Design review of a minibinder against a Swiss Army Knife 2H phosphoesterase domain-containing protein

The target was a Swiss Army Knife 2H phosphoesterase domain-containing protein, or possibly one domain of it, with this sequence: MTEYIEIRGYLDYDPDRQNMKNRTQYWCVLQLPNDLVRYYQYFVRKEHHVDMQMPAWGAHVSIIRGEKPDDNHIHLWKKYHKQKFTIRFNPYIDQVKDKKQSGSFYIINFESPELMKIREELGLSVHNDFHLTIGRTYYD

The site combined a helical face bearing aromatic and charged side chains with a neighbouring strand and loops. The starting design was a helical minibinder of 94 residues: MITLKDLVVEYVKDLLKKAGVSKKEFKKLLKKQELFVVVFILAFKYLHGSIPEEKYEDFAEDIVKDVAKNTKIKPELFKKVFKDFVKKLKKYQQ

Predicted starting complex, target first:
């Protein structure tokens, strides 16, 4: 039985990220309600017997990060700024081990043709796999 | 055919009616996508057998407390209506 959740967020180009040591240029995220991540963390804590902090920048999906469009497409940057977009995902949470240190990331993977088209319009590489980070641990 | 989404919507509406919230607050709470997502996740994890039935209420305990806090719904009412919802989920698996 396959069921999908639909959730609506808004696109945010070049978001203001507090405490960012090096500002990332050309960043596009889908901002989502923080309570979504907070509620998912309850399930992760209970199911995996772990504890975790909210992600530093809340509930978001990175669509573009540090990828400047070429001169032919740069005029389309911010085209959908603050516009609402809907994603669909299966509520399954993936646990992915951190490659550099102890601990795991807990993420929701999903596909979105709509978000993929935003990259395509800017002449960027096209992929149809996105993720929402629920949280992470620093221990195994 | 009834979908899992239909069952979740029915549950949320039933809970809010039994909580006795005002008509204005009822409409406001029905617009909160986070509430429906939370209940959908609970239902989904139940149907997929991720948690033993006897531990299911403990699994949902933290989320129930948070939902009650954010909606002014008493935790005891939420738990009572949720037990009825689990009965519907068992029939849905048939």
């Amino acid at each position: 039985m396959t069921e999908y959740i639909e959730i609506r967020g808004y696109l945010d180009y070049d978001p203001d990220r507090q405490n960012m040591k090096n500002r990332t240029q050309y960043w596009c995220v889908l901002q989502l309600p923080n309570d979504l991540v907070r509620y998912y963390q309850y399930f992760v804590r209970k199911e995996h017997h772990v504890d975790m902090q909210m992600p530093a920048w809340g509930a978001h999906v990175s669509i573009i990060r540090g990828e400047k469009p070429d001169d032919n497409h740069i005029h389309l940057w911010k085209k959908y700024h603050k516009q609402k977009f809907t994603i669909r995902f299966n509520p399954y949470i993936d646990q992915v081990k951190d490659k550099k240190q102890s601990g795991s990331f807990y993420i929701i993977n999903f596909e979105s043709p709509e978000l993929m088209k935003i990259r395509e319009e800017l002449g960027l590489s096209v992929h149809n796999d996105f993720h929402l980070t629920i949280g992470r641990t620093y221990y195994d | 055919m009834i979908t899992l989404k239909d069952l979740v919507v029915e549950y949320v509406k039933d809970l809010l009616k039994k909580a006795g919230v005002s008509k204005k607050e009822f409409k406001k709470l029905l617009k909160k996508q986070e509430l429906f997502v939370v209940v959908f996740i609970l239902a989904f994890k139940y149907l997929h057998g991720s948690i033993p039935e006897e531990k299911y209420e403990d699994f949902a305990e933290d989320i129930v407390k948070d939902v009650a806090k954010n909606t002014k719904i008493k935790p005891e009412l939420f738990k009572k209506v949720f037990k009825d919802f689990v009965k519907k989920l068992k029939k849905y698996q048939q």

The binder's third and fourth helices covered target Tyr39, Tyr42 and Phe43, with salt bridges to target Arg38 and Glu47 on either side. The third helix also reached the target's strand at Ile5 to Arg8 and its loop around Pro91. All structures and changes in binding described here were predicted, and none was measured.

The variant L42T/D58W/D62W ranked lower than the starting design. Binder Leu42 and Asp62 had rested against target Phe43 and Tyr42, respectively, while Asp58 grazed target Lys46. The variant could not be placed reliably, so lost hydrophobic cover and crowding by the tryptophans were only possible explanations.

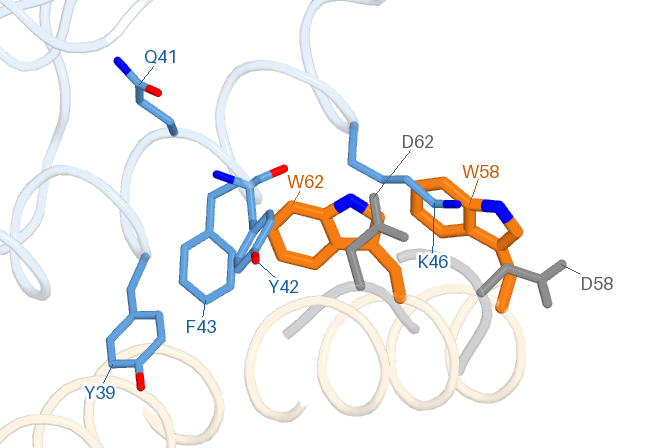
D62W and D58W overlaid on the earlier pose near target Tyr39, Tyr42, Phe43 and Lys46, with old side chains gray, new ones orange and target residues blue. Dashes in these pictures mark polar contacts in a single prediction; the text follows the consensus of the predictions, so the two can differ.

F44W ranked higher and became the parent sequence, the basis for further mutations. On the third helix, phenylalanine had touched target Asn90 and Pro91. Tryptophan kept Pro91, reached target Tyr92 and Glu3, and hydrogen-bonded to Glu3, while binder Ile41 gained contact with target Ile5. The indole probably suited these loops because it offered a broader ring and an NH donor.

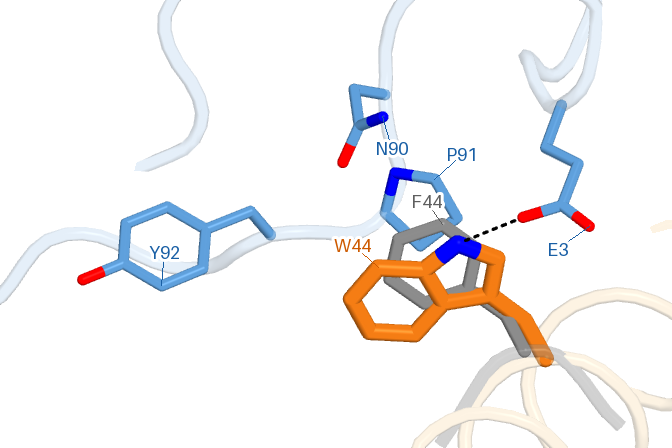
F44W beside target Glu3, Asn90, Pro91 and Tyr92.

V67N/K80E was expected to hurt binding greatly. Binder Val67 had lain against target Tyr39, whereas Lys80, on the fifth helix, had no lasting contact. That made position 67 the likelier cause, though no dependable complex emerged.

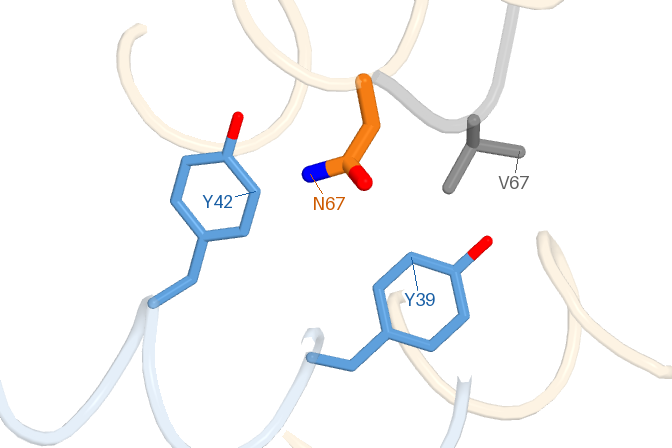
V67N near target Tyr39 and Tyr42.

Q33R/V38L/N70E ranked far lower, with its placement uncertain. In the parent sequence, Gln33 hydrogen-bonded to the backbone of target Arg8, Val38 touched target Tyr39, and loop residue Asn70 hydrogen-bonded to that same tyrosine. Longer side chains may have disturbed any of these contacts.

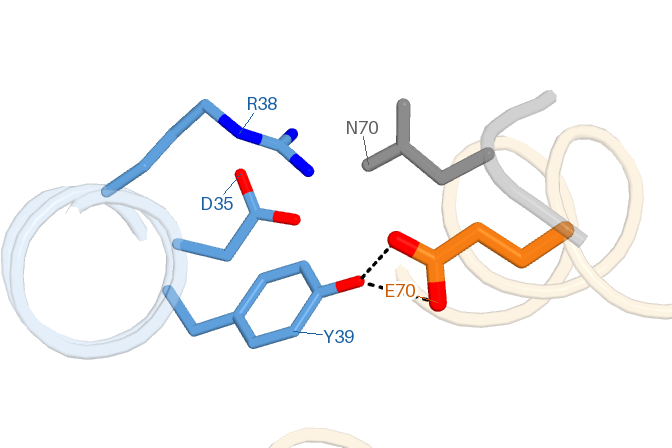
N70E with target Asp35, Arg38 and Tyr39.

With K45F/S50Q, the design ranked lower. Phenylalanine at binder position 45 kept contact with target Phe43 and reached Ile93, but gave up the lysine's salt bridge to target Glu47. Binder position 50 only brushed Glu47 before and after. The added hydrophobic contact may not have repaid the lost charge pair, although contacts also shifted elsewhere.

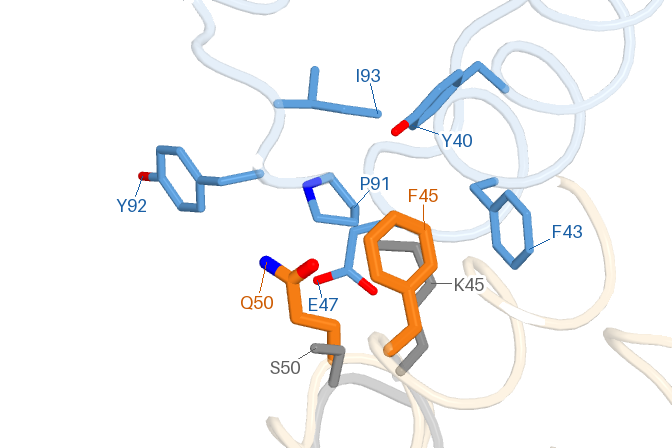
K45F and S50Q near target Phe43, Glu47 and Ile93.

V67N alone ranked far lower and gave no trustworthy binding geometry. In this parent sequence, a polar amide on the fourth helix apparently could not replace valine's nonpolar contact with target Tyr39.

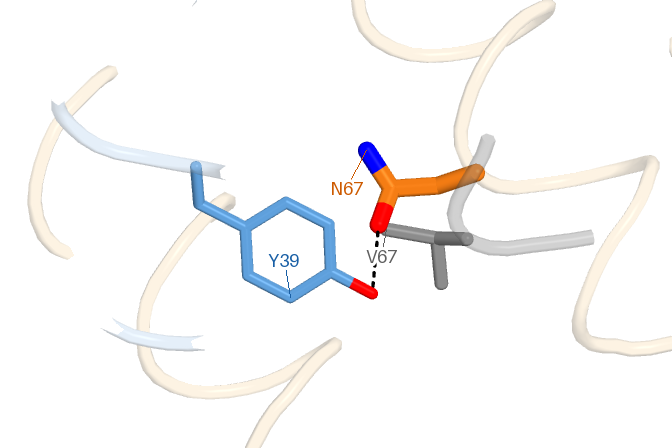
V67N beside target Tyr39.

L42I was expected to hurt. Both isomers touched target Phe43 from the third helix, so the contacts did not explain the difference.

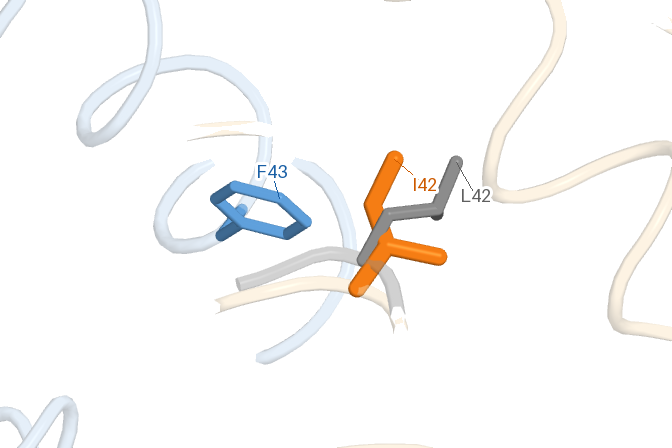
L42I beside target Phe43.

K55R/D62S/I63V, all on the fourth helix, ranked lower. Binder position 55 made no steady contact either way. Ser62 touched target Lys46 but lacked the aspartate's salt bridge to it, and Val63 kept target Phe43. Both shortened residues lost target Tyr42, and binder Asp66 lost its salt bridge to target Arg38, suggesting a looser fit along the target helix.

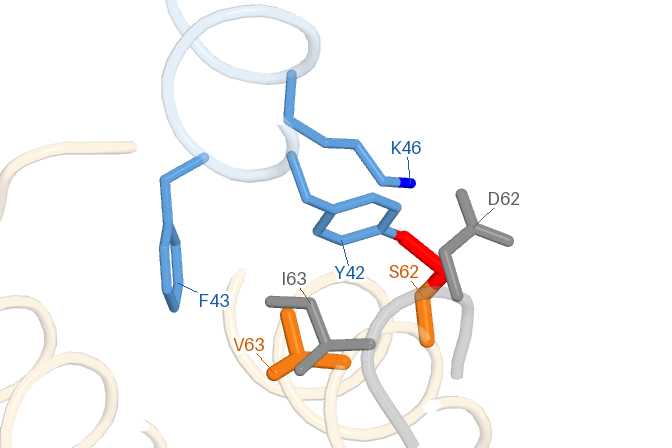
I63V and D62S with target Tyr42, Phe43 and Lys46.

E34G/V38E/D62M ranked far lower, and no reliable complex was found. Binder Glu34 had touched target Pro33, Asp35 and Tyr39. Glycine removed a negative charge near Asp35 but may have destabilized the helix. Placing a charge at position 38 against target Tyr39, or removing binder Asp62's salt bridge, could also have contributed.

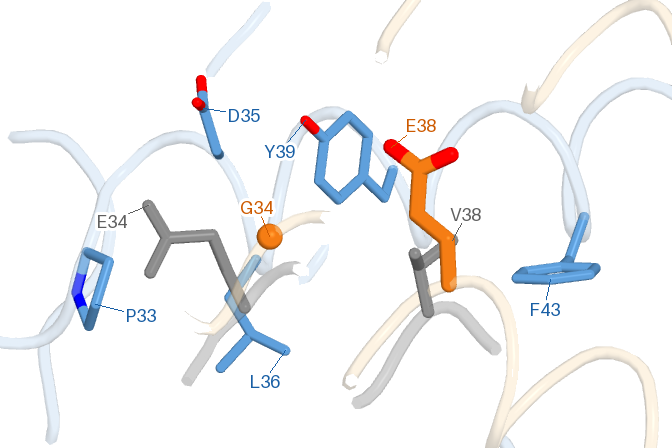
E34G and V38E overlaid on the earlier pose near target Pro33, Asp35 and Tyr39.

L4R/I41V/N70H was expected to hurt substantially. Binder Leu4 had only grazed target Glu3, but Ile41 sat among target Ile5, Tyr40 and Phe43, and Asn70 hydrogen-bonded to target Tyr39. Trimming the central isoleucine might have left a cavity, although the variant's placement was too uncertain to tell.

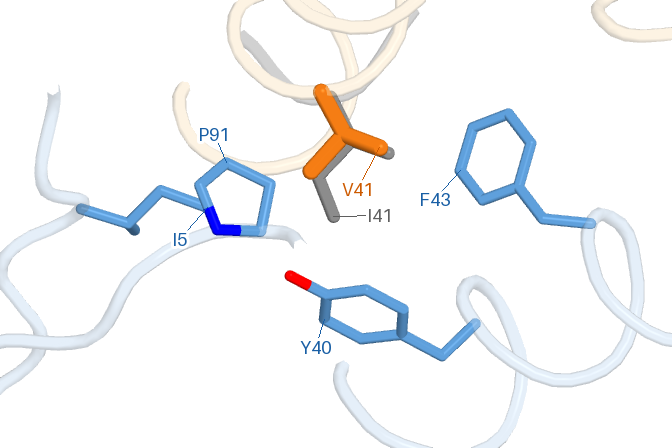
I41V among target Ile5, Tyr40, Phe43 and Pro91.

V38K/W44S/I63S ranked far lower and had no convincing docked arrangement. The serines removed the indole beside target Glu3 and Pro91 and the isoleucine against target Tyr42 and Phe43, while lysine replaced the valine facing target Tyr39. Together they probably stripped away too much hydrophobic surface.

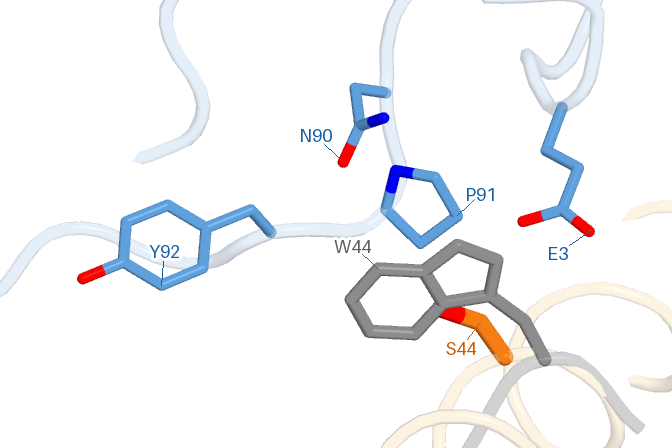
W44S overlaid on the earlier pose beside target Glu3, Asn90, Pro91 and Tyr92.

L4Y/L42A/W44A also ranked far lower, leaving the binding mode unresolved. Binder position 4 was peripheral, so the likelier cost lay in the alanines, too short to replace leucine against target Phe43 or tryptophan against the target loops.

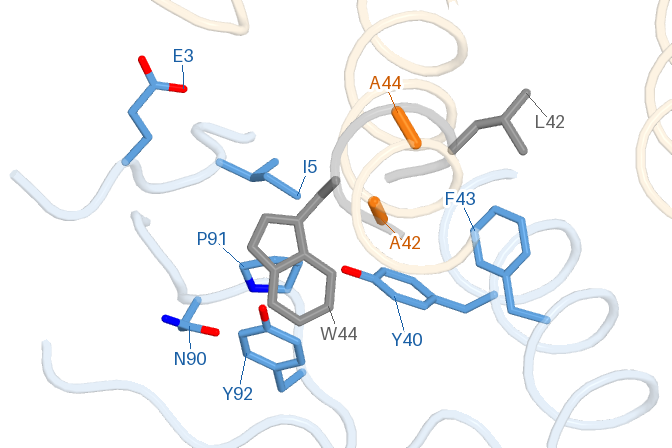
W44A and L42A with target Glu3, Phe43, Pro91 and Tyr92.

V37A/F59M/D62Y was expected to help and was carried into the parent sequence. Binder Ala37 only skimmed target Ile5 and Leu36, where valine had nestled. Met59 kept the phenylalanine's contacts with target Phe43 and Lys46 and added Tyr42. Binder Tyr62 stayed against that tyrosine but gave up the Lys46 salt bridge, while binder Ile63 and Asp66 gained contacts with target Tyr39. A flexible methionine and an aromatic ring may have seated the fourth helix better, but no mutation was tested alone.

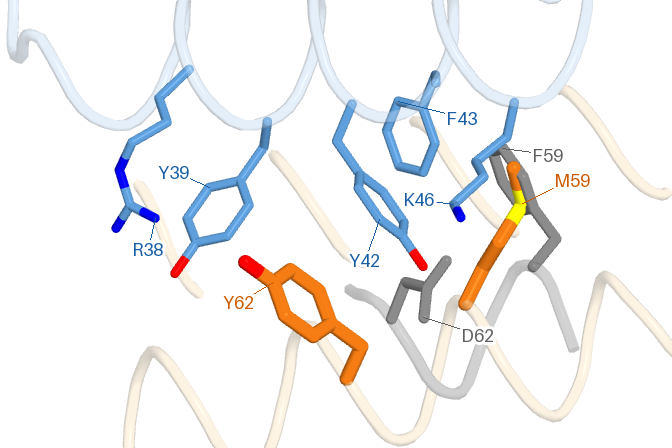
F59M and D62Y with target Arg38, Tyr39, Tyr42, Phe43 and Lys46.

E34Y/D66F ranked far lower, without a credible pose. Binder Glu34 had touched target Pro33, and Asp66 had formed a salt bridge with target Arg38 and a hydrogen bond with Tyr39. Phenylalanine could supply neither bond, which plausibly contributed.

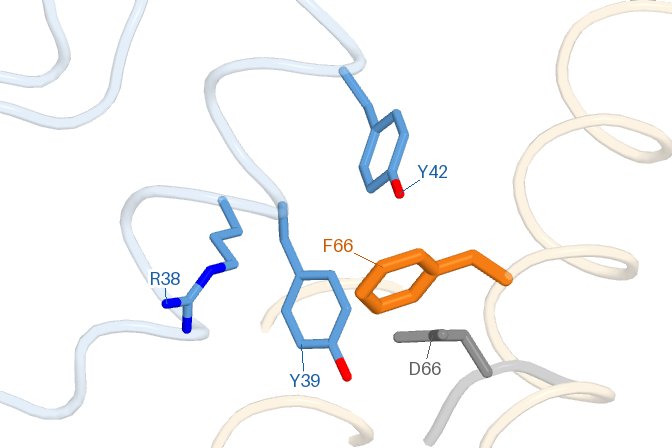
D66F near target Arg38, Tyr39 and Tyr42.

W44L/K45H/I63W was expected to hurt severely, and its position on the target was unclear. Leucine could not keep the hydrogen bond to target Glu3, and a mostly neutral histidine was a poor substitute for lysine opposite target Glu47. Tryptophan may also have crowded the isoleucine's space against target Tyr39 and Phe43.

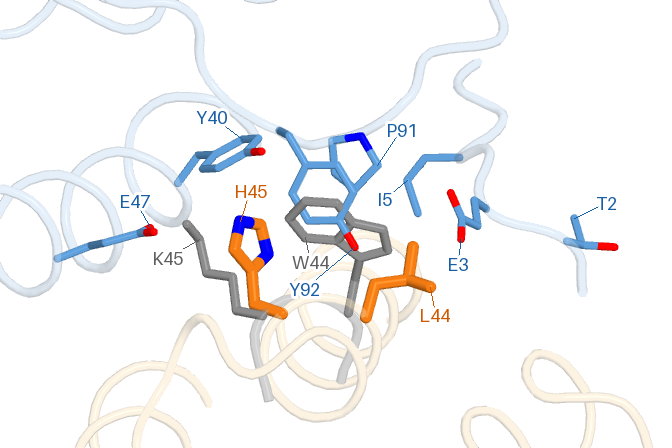
W44L and K45H with target Glu3, Glu47, Pro91 and Tyr92.

Q33Y/Y62N ranked far lower and could not be docked with confidence. It replaced both the glutamine bonded to the backbone of target Arg8 and the ring lying on target Tyr42, and either loss could have mattered.

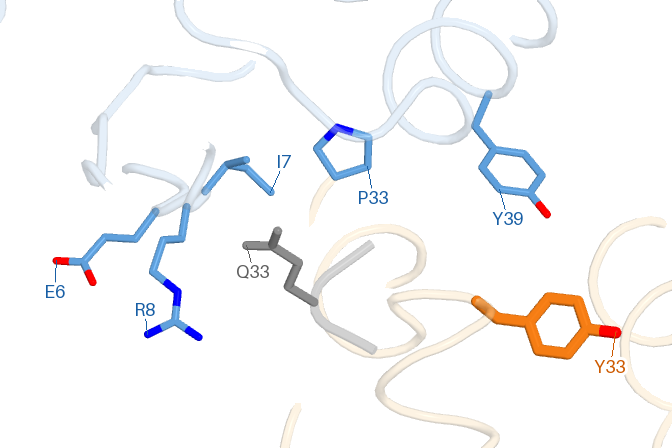
Q33Y overlaid on the earlier pose near target Ile7, Arg8 and Pro33.

V38A/V67N ranked far higher and joined the parent sequence. Binder Ala38 kept the valine's contact with target Tyr39 but not with Phe43, and Asn67 replaced a nonpolar contact with a hydrogen bond to Tyr39. Since V67N alone had ranked far lower, its effect seemed to depend on its neighbours. Alanine may have made room for the tyrosine to meet the amide, but V37A/F59M/D62Y had also entered in the meantime, so the reversal could not be assigned to V38A alone.

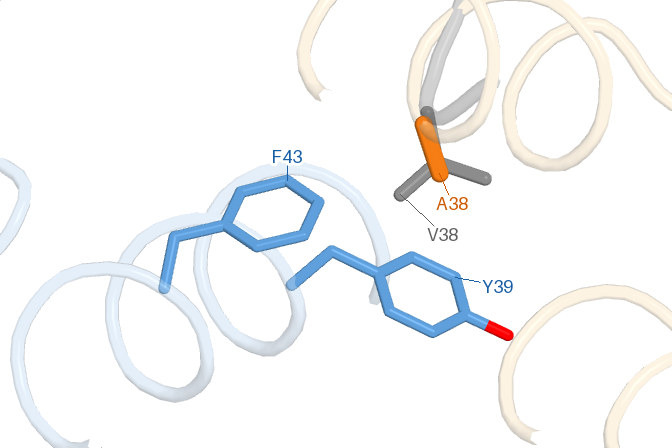
V38A beside target Tyr39 and Phe43.

M59I ranked lower. Like methionine, isoleucine touched target Tyr42, Phe43 and Lys46, but binder Ile63 lost Phe43 and binder Asp66 came near the similarly charged target Asp35. The stiffer, branched side chain may have shifted the fourth helix.

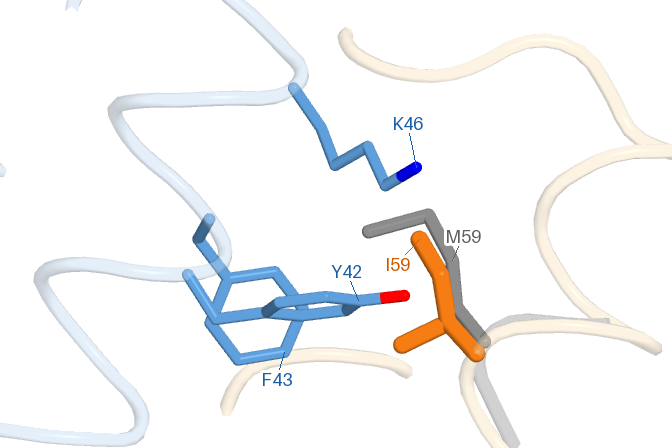
M59I with target Tyr42, Phe43 and Lys46.

Q33F was expected to hurt greatly. Phenylalanine still touched target Arg8 but lost the glutamine's hydrogen bond to its backbone, along with contacts to target Ile7 and Pro33. The strand appeared to need a well-placed amide partner, consistent with the low ranks of the variants carrying arginine or tyrosine here.

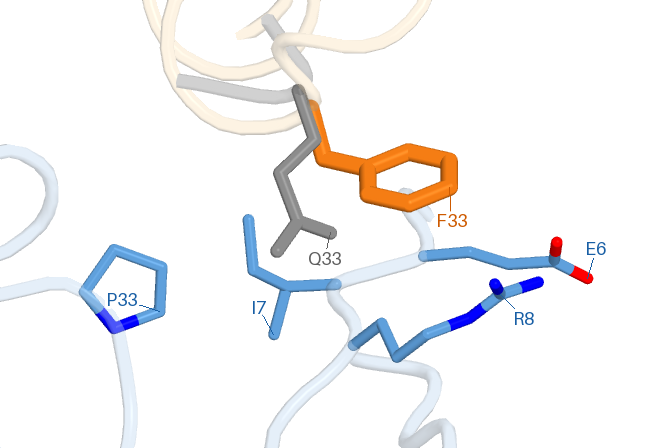
Q33F near target Glu6, Ile7, Arg8 and Pro33.

The best design overall carried V37A/V38A/F44W/F59M/D62Y/V67N, ranked far higher than the start and had a confidently predicted interface: MITLKDLVVEYVKDLLKKAGVSKKEFKKLLKKQELFAAVFILAWKYLHGSIPEEKYEDMAEYIVKDNAKNTKIKPELFKKVFKDFVKKLKKYQQ

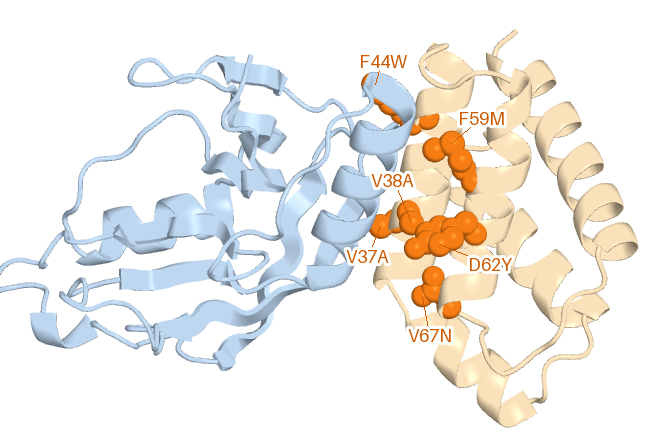
The final complex, with the target pale blue, the binder pale orange and side chains that differ from the start as orange spheres.

On the binder's third helix, the predictions favored glutamine at 33 for the backbone of target Arg8, leucine at 42 against target Phe43, and tryptophan at 44 beside target Glu3 and Pro91. Single mutations supported each choice. Binder Phe40, never varied, and Ile41 supplied hydrophobic cover around target Ile5, and Lys45 paired with target Glu47.

Along the target helix, where the evidence came mostly from combined mutations, the predictions favored a flexible Met59, an aromatic Tyr62 and an aliphatic Ile63 on the binder, with Asp66 opposite target Arg38. Binder Asn67 was favored as a partner for target Tyr39 only in the setting that included small residues at 37 and 38. The predictions disfavored beta branching at 42 or 59 and a ring at 33, as well as variants that shrank Trp44, put a charge at 38, or gave up the salt bridges to target Arg38 and Glu47.